The binding site on this DUF7574 domain-containing protein poses a problem of mixed chemistry. Its loops, strands and helices place acidic and basic side chains among small polar and hydrophobic ones, so a binder must fit an uneven surface while accommodating charges of both signs. The binder here is a nanobody, numbered sequentially along its chain, as is the target. All structures and binding outcomes that follow are computer predictions, not measurements.

Target sequence: MAAFTKYDHSTGSYKAVPGTEDFIEVDVADTGGYSWSAFGVYFSPSARRYFWLSDSGCSCYSYGEYVASIEDFENGSREDALRAAKAEVTVPTKEDRWGDYFTQDQRDRILAAIRNFDEAAAAKEATK

Starting nanobody: EVQLVESGGGLVQAGGSLRLSCVASGITLDDAPLAWYRQPPGNERDWVATIIGDITVYADSVKGRFTVSRDNAKNTLYLQMNSLEPEDTATYYCWDYANDIWGQGTLVTVSS

The two are predicted to dock like this:
Amino acid sequence: MAAFTKYDHSTGSYKAVPGTEDFIEVDVADTGGYSWSAFGVYFSPSARRYFWLSDSGCSCYSYGEYVASIEDFENGSREDALRAAKAEVTVPTKEDRWGDYFTQDQRDRILAAIRNFDEAAAAKEATK
Amino acid sequence: EVQLVESGGGLVQAGGSLRLSCVASGITLDDAPLAWYRQPPGNERDWVATIIGDITVYADSVKGRFTVSRDNAKNTLYLQMNSLEPEDTATYYCWDYANDIWGQGTLVTVSS
Repeated sequence: MAAFTKYDHSTGSYKAVPGTEDFIEVDVADTGGYSWSAFGVYFSPSARRYFWLSDSGCSCYSYGEYVASIEDFENGSREDALRAAKAEVTVPTKEDRWGDYFTQDQRDRILAAIRNFDEAAAAKEATK
Repeated sequence: EVQLVESGGGLVQAGGSLRLSCVASGITLDDAPLAWYRQPPGNERDWVATIIGDITVYADSVKGRFTVSRDNAKNTLYLQMNSLEPEDTATYYCWDYANDIWGQGTLVTVSS
């Protein structure tokens, strides 16, 4: 099942974030590395709405570690999610870059994934 | 056993208002996704509104007229329907995604 999960230090296990039980992952772009950035996009068929989370950190911090509930995600329409991905999944064009960065392939892939996501099929499957 | 029971439907004149209730038993309504759907006579079930935590979303056809809310103390989901139109005539269902449970429905008839 698709819920957004995060590591819970108090129990030593992964726990679902409340409200994300029906999330379907659309795509996640993750630079990796010690100074990482990541951008994940999810679709909620019950809400017919996209949710996304942009995050970054060092090797001591995990993507979404501080997310407490679905309200910590940005949310909106397909067009809102596209706009967010275009703004956050940027590819450096100059040699003067620092840290880890996204690739053009990751950008192209996540934009295509959002653009082509079949909301109707997802919503219909959720109500079966 | 998990059950959802809708109530509050009836006959109302166009321009009027109704509030529907959906009482849950066997589960605690919390931050989980909860939705209202409606089925007009002879048509398929259409999505109306969803509440997840404090986030509410509405179908374009009902925006500004309908309001979904939840009272966790009463374990109840509500749909406030204002400025009703004959096109709103349908059987209204509540749905709990996490348990995949539907209520039996409550009929709303809006006369012209």

At the outset, the binder's CDR2 loop lies against target Gly19, Ser46, Ala47, Arg49, Phe51, Ile70 and Glu71. CDR3 reaches target Glu21, Asp22, Ser46, Ala126 and Thr127, while framework residues meet Arg48 and Thr127. Each candidate is made from the current lead, the best design so far, and compared with it.

## Candidate 1: D54K+W95H+D100N

The prediction is that D54K+W95H+D100N greatly strengthens binding. In CDR2, Asp54 holds a negative charge close to target Glu71. Lys54 removes that repulsion while keeping the packing and backbone hydrogen bond. In CDR3, His95 gives up most of the tryptophan's contact with target Ser46, Ala126 and Thr127, whereas Asn100 gains a hydrogen bond to the backbone of target Lys128.

Shedding two acidic side chains plausibly helps, but this comparison cannot divide the credit. All three mutations enter the current lead.

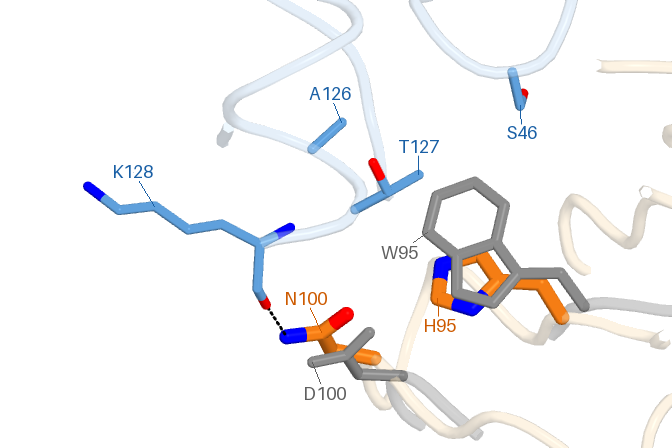
W95H and D100N beside target Ser46, Ala126, Thr127 and Lys128, with old side chains in gray, new ones in orange and target residues in blue. The close-ups each come from a single predicted structure, whose polar contacts are dashed; the text follows the consensus of the predictions, so the two can differ.

## Candidate 2: I52V+K54M+Y97D

With I52V+K54M+Y97D in place, the binder is predicted to fall far short of the current lead. No reliable bound arrangement emerges. The mutations shorten Ile52, which rests on target Gly19, Ala47 and Ile70, remove the positive charge beside target Glu71, and put an acid where Tyr97 meets target Ser46, Ala126 and Thr127. Any of these could be responsible.

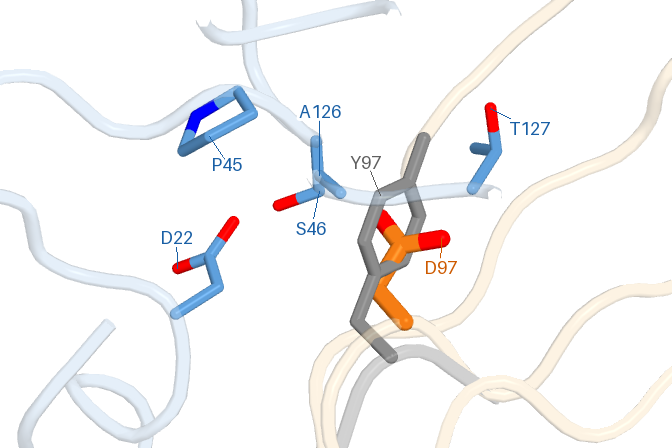
Y97D overlaid on the earlier design's pose, near target Asp22, Ser46, Ala126 and Thr127.

## Candidate 3: T50H

If T50H is made, the binder is expected to bind much worse. Thr50 in CDR2 hydrogen-bonds to the backbone of target Ser46 and fits against Ser46 and Ala47. With histidine, the complex cannot be placed with confidence, perhaps because the ring is too bulky to stand in for a small hydroxyl group so near the target's main chain.

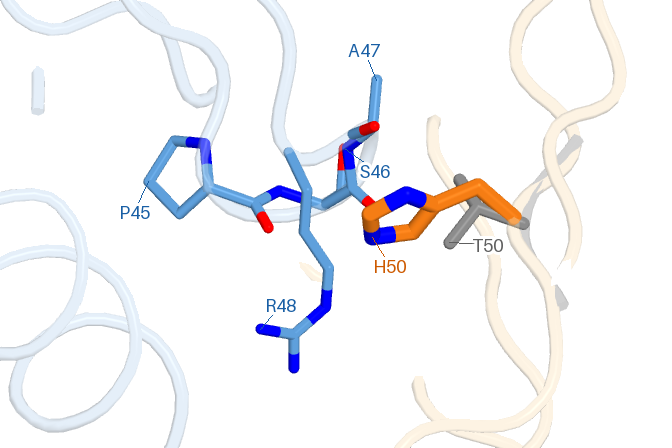
T50H overlaid on the earlier design's pose, beside target Ser46, Ala47 and Arg48.

## Candidate 4: P33A

The computed effect of P33A is strongly unfavorable for binding. Pro33 in CDR1 nestles against the target loop carrying Gly19, Glu21 and Asp22. Alanine loses these contacts and only grazes target Ser46, and binder Ile55 parts from target Glu71. Proline probably supplies both a fitting shape and a restrained backbone.

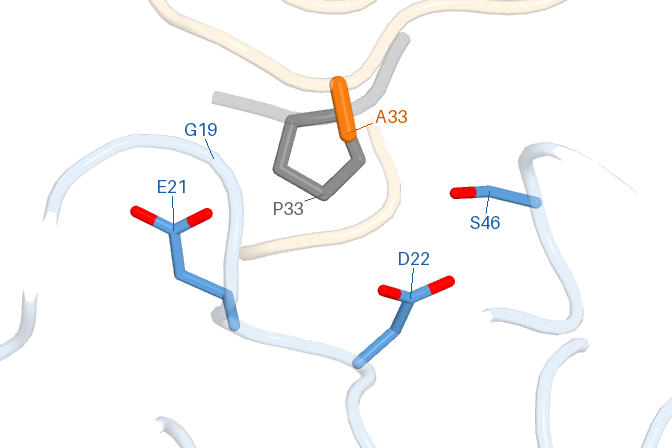
P33A with target Gly19, Glu21, Asp22 and Ser46.

## Candidate 5: K54R+V57Q+H95T

Set against the current lead, K54R+V57Q+H95T is far inferior in predicted binding. It yields no dependable model of the complex. Arg54 preserves the charge beside target Glu71, and His95 has little contact to lose. Gln57 replaces a compact valine lying on target Ala47 and Arg49 with a longer polar chain, making it a suspect, though not an isolated cause.

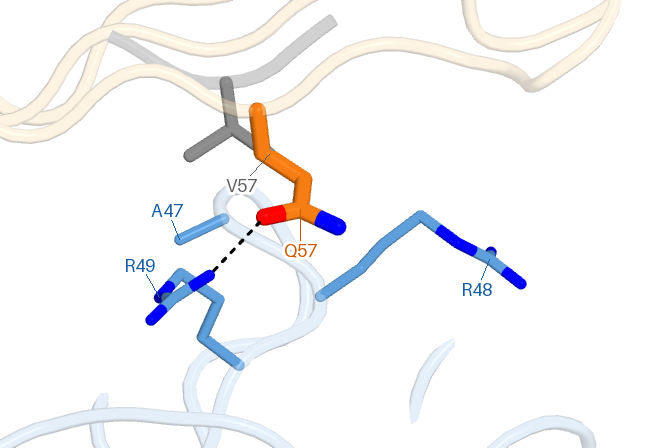
V57Q with target Ala47, Arg48 and Arg49.

## Candidate 6: P33W

The modelled outcome of P33W is a large loss of binding. Tryptophan keeps contact with target Glu21 and Asp22 and adds a hydrogen bond to Ser46, but leaves Gly19. Meanwhile, binder Tyr97 loses target Ala126 and Thr127, and binder Ala98 loses Glu21. The large ring seems to disturb CDR3. Neither a smaller nor a larger side chain reproduces proline's fit.

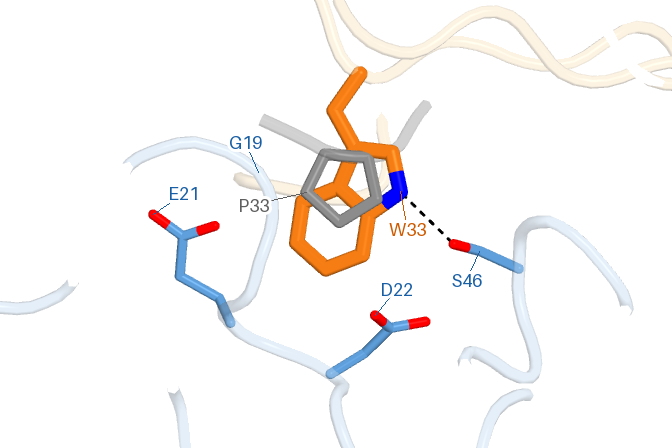
P33W with target Gly19, Glu21, Asp22 and Ser46.

## Candidate 7: Y97I

Y97I is predicted to weaken binding sharply. Isoleucine retains contact with target Ser46 but exchanges Ala126 and Thr127 for Asp22, which binder Pro33 no longer reaches. Framework Tyr37 picks up target Thr127 without making good the loss. A branched hydrophobic group may sit poorly beside the acidic Asp22.

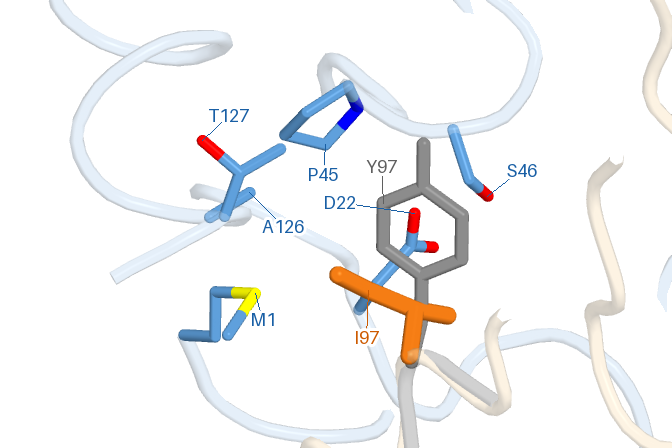
Y97I among target Asp22, Ser46, Ala126 and Thr127.

## Candidate 8: K54R

With K54R in place, the binder roughly matches the current lead in predicted binding. Arginine keeps the backbone hydrogen bond and packing at target Glu71, although binder Ile55 loses touch with that residue. Either long, basic side chain appears suitable, which suggests that candidate 5 owes its result to the other mutations or their combination. Lys54 stays.

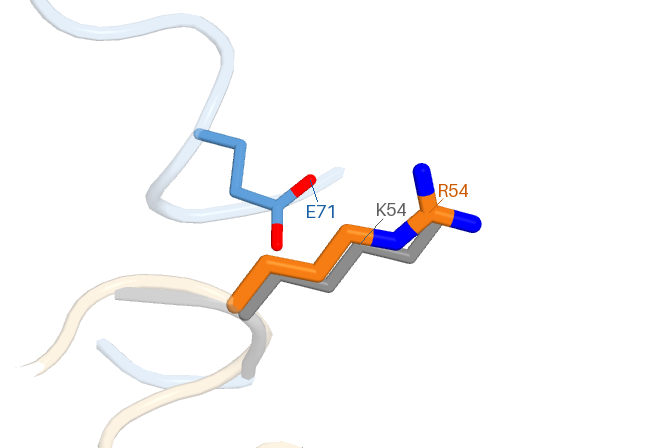
K54R beside target Glu71.

## Candidate 9: G53A

If G53A is made, the binder is expected to bind better. Gly53 in CDR2 scarcely reaches target Glu71, whereas alanine's methyl group packs against it, even as binder Ile55 loses its own contact there. The methyl probably fills a small gap and may also steady the loop. Ala53 joins the current lead.

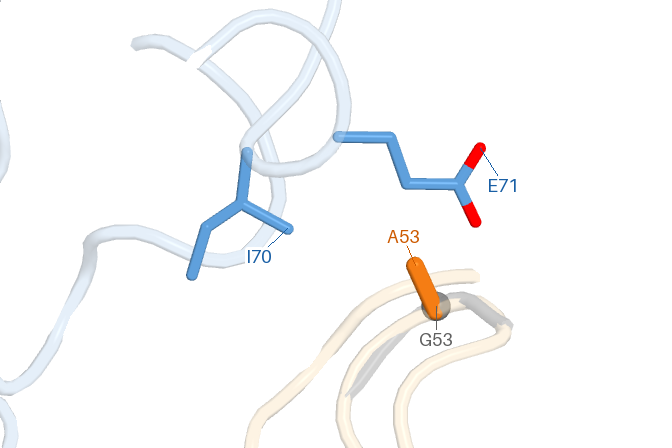
G53A beside target Ile70 and Glu71.

## Candidate 10: D31T

The predicted effect of D31T is unfavorable for binding. Asp31 in CDR1 lies against target Pro18, while threonine only brushes Pro18 and Gly19. Removing an acid is therefore no general remedy, and the local fit may matter more here.

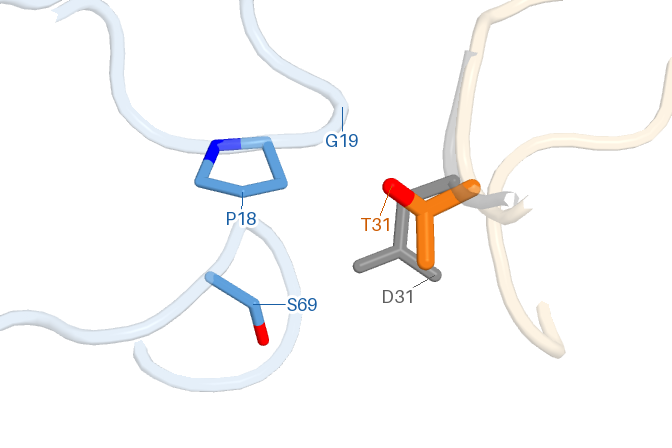
D31T near target Pro18, Gly19 and Ser69.

## Candidate 11: I52L

Compared with the current lead, I52L is inferior in computed binding. Ile52 spans target Gly19, Ala47 and Ile70, but leucine holds only Ile70, and neighboring binder Ala53 comes away from target Glu71. Since the two side chains are isomers, the position of the branch is the likely difference.

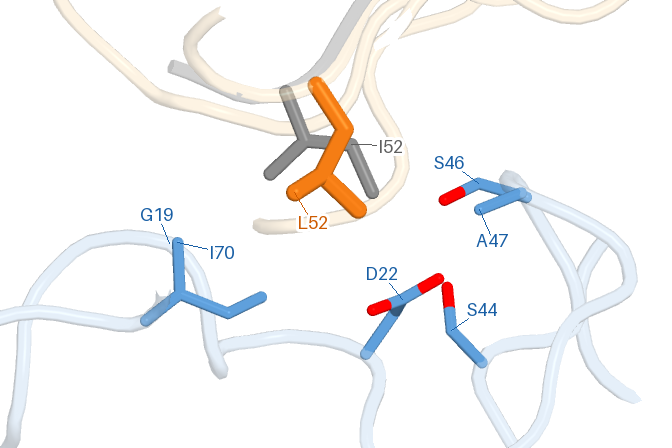
I52L among target Gly19, Ala47 and Ile70.

## Candidate 12: T50H

The outcome of T50H, now alongside Ala53, is again a large predicted loss of binding. The threonine that packs and hydrogen-bonds at target Ser46 is gone, and no trustworthy complex results. The change at position 53 evidently does not help histidine fit.

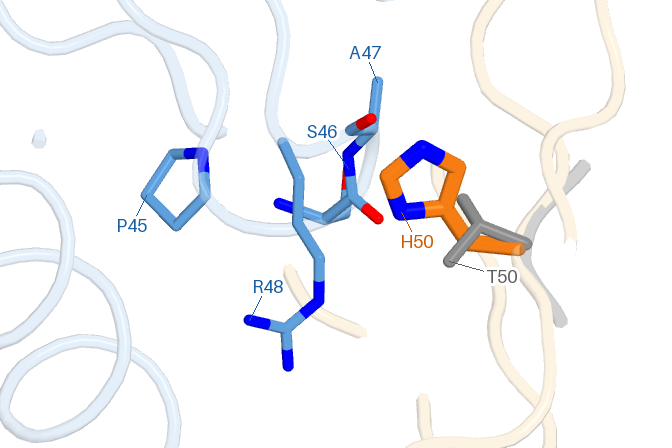
T50H laid onto the earlier design's pose, next to target Pro45, Ser46 and Ala47.

## Candidate 13: Y97I

The prediction is that Y97I greatly weakens binding in this background too. Isoleucine again trades target Ala126 and Thr127 for Asp22, and binder Pro33 again loses Asp22. The repetition supports the idea that isoleucine intrudes on this part of the interface.

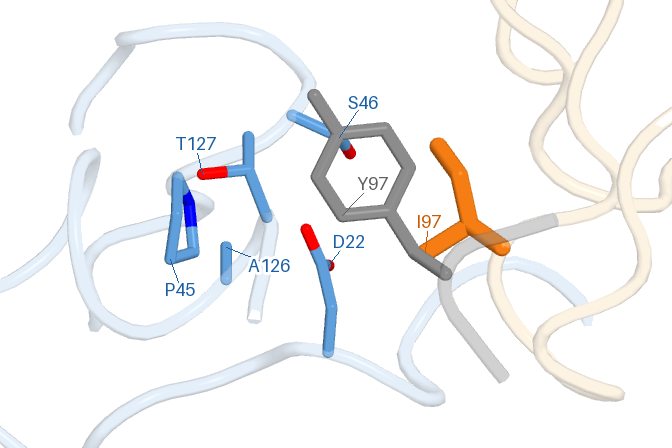
Y97I with target Asp22, Pro45, Ser46, Ala126 and Thr127.

## Candidate 14: P33R+I55L+Y97P

With P33R+I55L+Y97P in place, the binder is predicted to perform far below the current lead. No credible bound structure is obtained. The mutations remove the proline facing the target's acidic loop, reshape the side chain on target Phe51, and constrain the CDR3 backbone. Earlier results make the loss of Pro33 a plausible cause, but the effects cannot be separated.

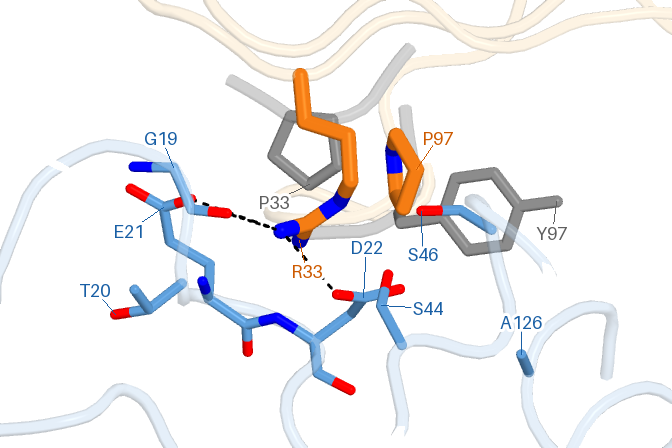
P33R and Y97P overlaid on the earlier design's pose, near target Gly19, Glu21, Asp22, Ser46 and Ala126.

## Candidate 15: Y97G

If Y97G is made, the binder is expected to bind better. Glycine gives up tyrosine's packing on target Ser46, Ala126 and Thr127 and only skims Met1, Asp22 and Ser46. Binder Pro33 also loses target Glu21, and binder Ile52 and Val57 lose Ala47.

These contacts do not explain the gain. Glycine may let CDR3 relax without crowding Asp22 as isoleucine seems to do, and the result argues against lost tyrosine packing as the whole reason for isoleucine's effect. Gly97 is carried forward.

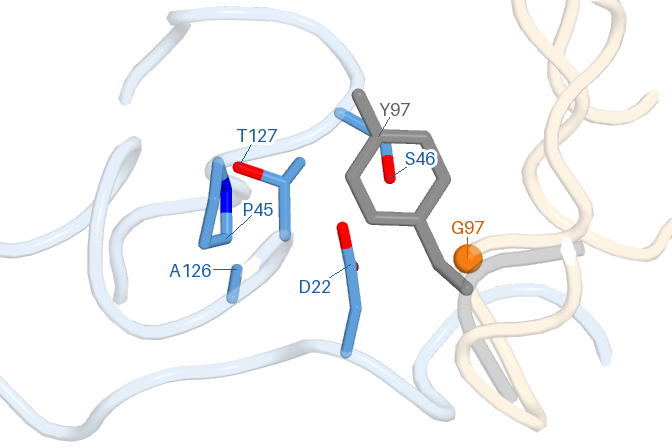
Y97G with target Asp22, Ser46, Ala126 and Thr127.

## Candidate 16: N100D

The computed effect of N100D is strongly unfavorable for binding. Asn100 now only lightly touches target Ala126, Thr127 and Lys128, and aspartate grazes Ala126 and Lys128, so packing hardly accounts for the difference. Lys128 ends the modelled chain, and its terminal carboxylate might repel aspartate. This reversal isolates one mutation from candidate 1 and supports keeping Asn100, at least in this background.

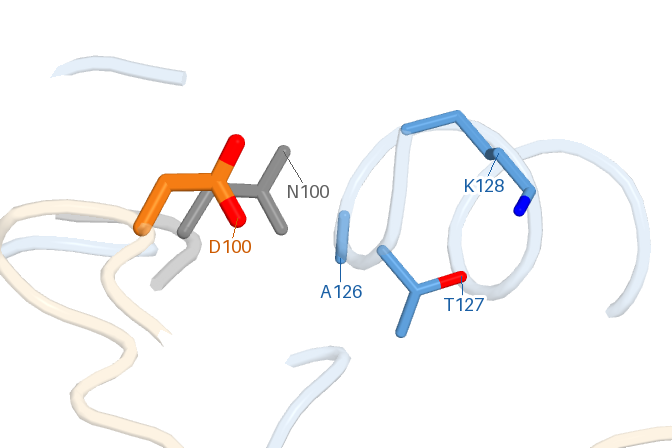
N100D beside target Ala126, Thr127 and Lys128.

## What the target favors

The best design is candidate 15, carrying G53A+D54K+W95H+Y97G+D100N. It is predicted to bind far better than the starting nanobody, with a confidently modelled interface.

Final nanobody: EVQLVESGGGLVQAGGSLRLSCVASGITLDDAPLAWYRQPPGNERDWVATIIAKITVYADSVKGRFTVSRDNAKNTLYLQMNSLEPEDTATYYCHDGANNIWGQGTLVTVSS

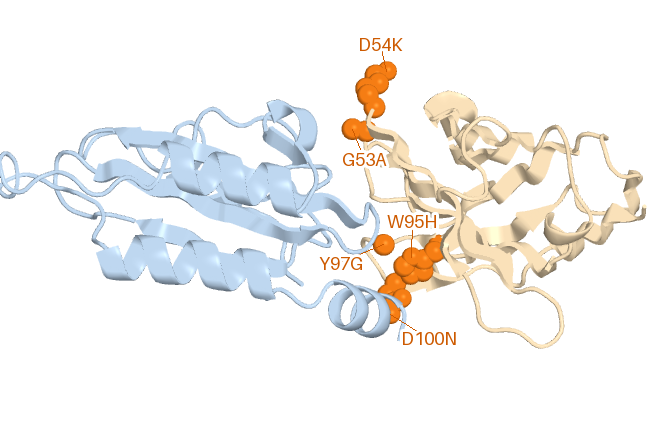
The whole final complex, with the target in pale blue, the binder in pale orange and side chains that differ from the start as orange spheres.

CDR2 carries most of this interface. The predictions favor a small hydroxyl-bearing threonine at binder position 50 for the target's Ser46 backbone, isoleucine at 52 against Gly19 and Ile70, and alanine at 53 with lysine or arginine at 54 beside Glu71. The hydrophobic binder residues Ile55 and Val57 cover target Phe51 and Arg49, although neither is varied alone. Binder Trp47, Ala98 and Trp102 add contacts with target Arg48, Glu21 and Thr127, respectively, and remain untested.

In CDR1, the predictions favor proline at 33 against target Asp22 and aspartate over threonine at 31. In CDR3, they favor glycine at 97 and a neutral amide at 100, while the separate contribution of His95 is unknown. They argue against replacing Pro33, and against histidine at 50, leucine at 52, isoleucine at 97 and aspartate at 100. Across this site, suitable shape and local charge appear to matter more than added contact.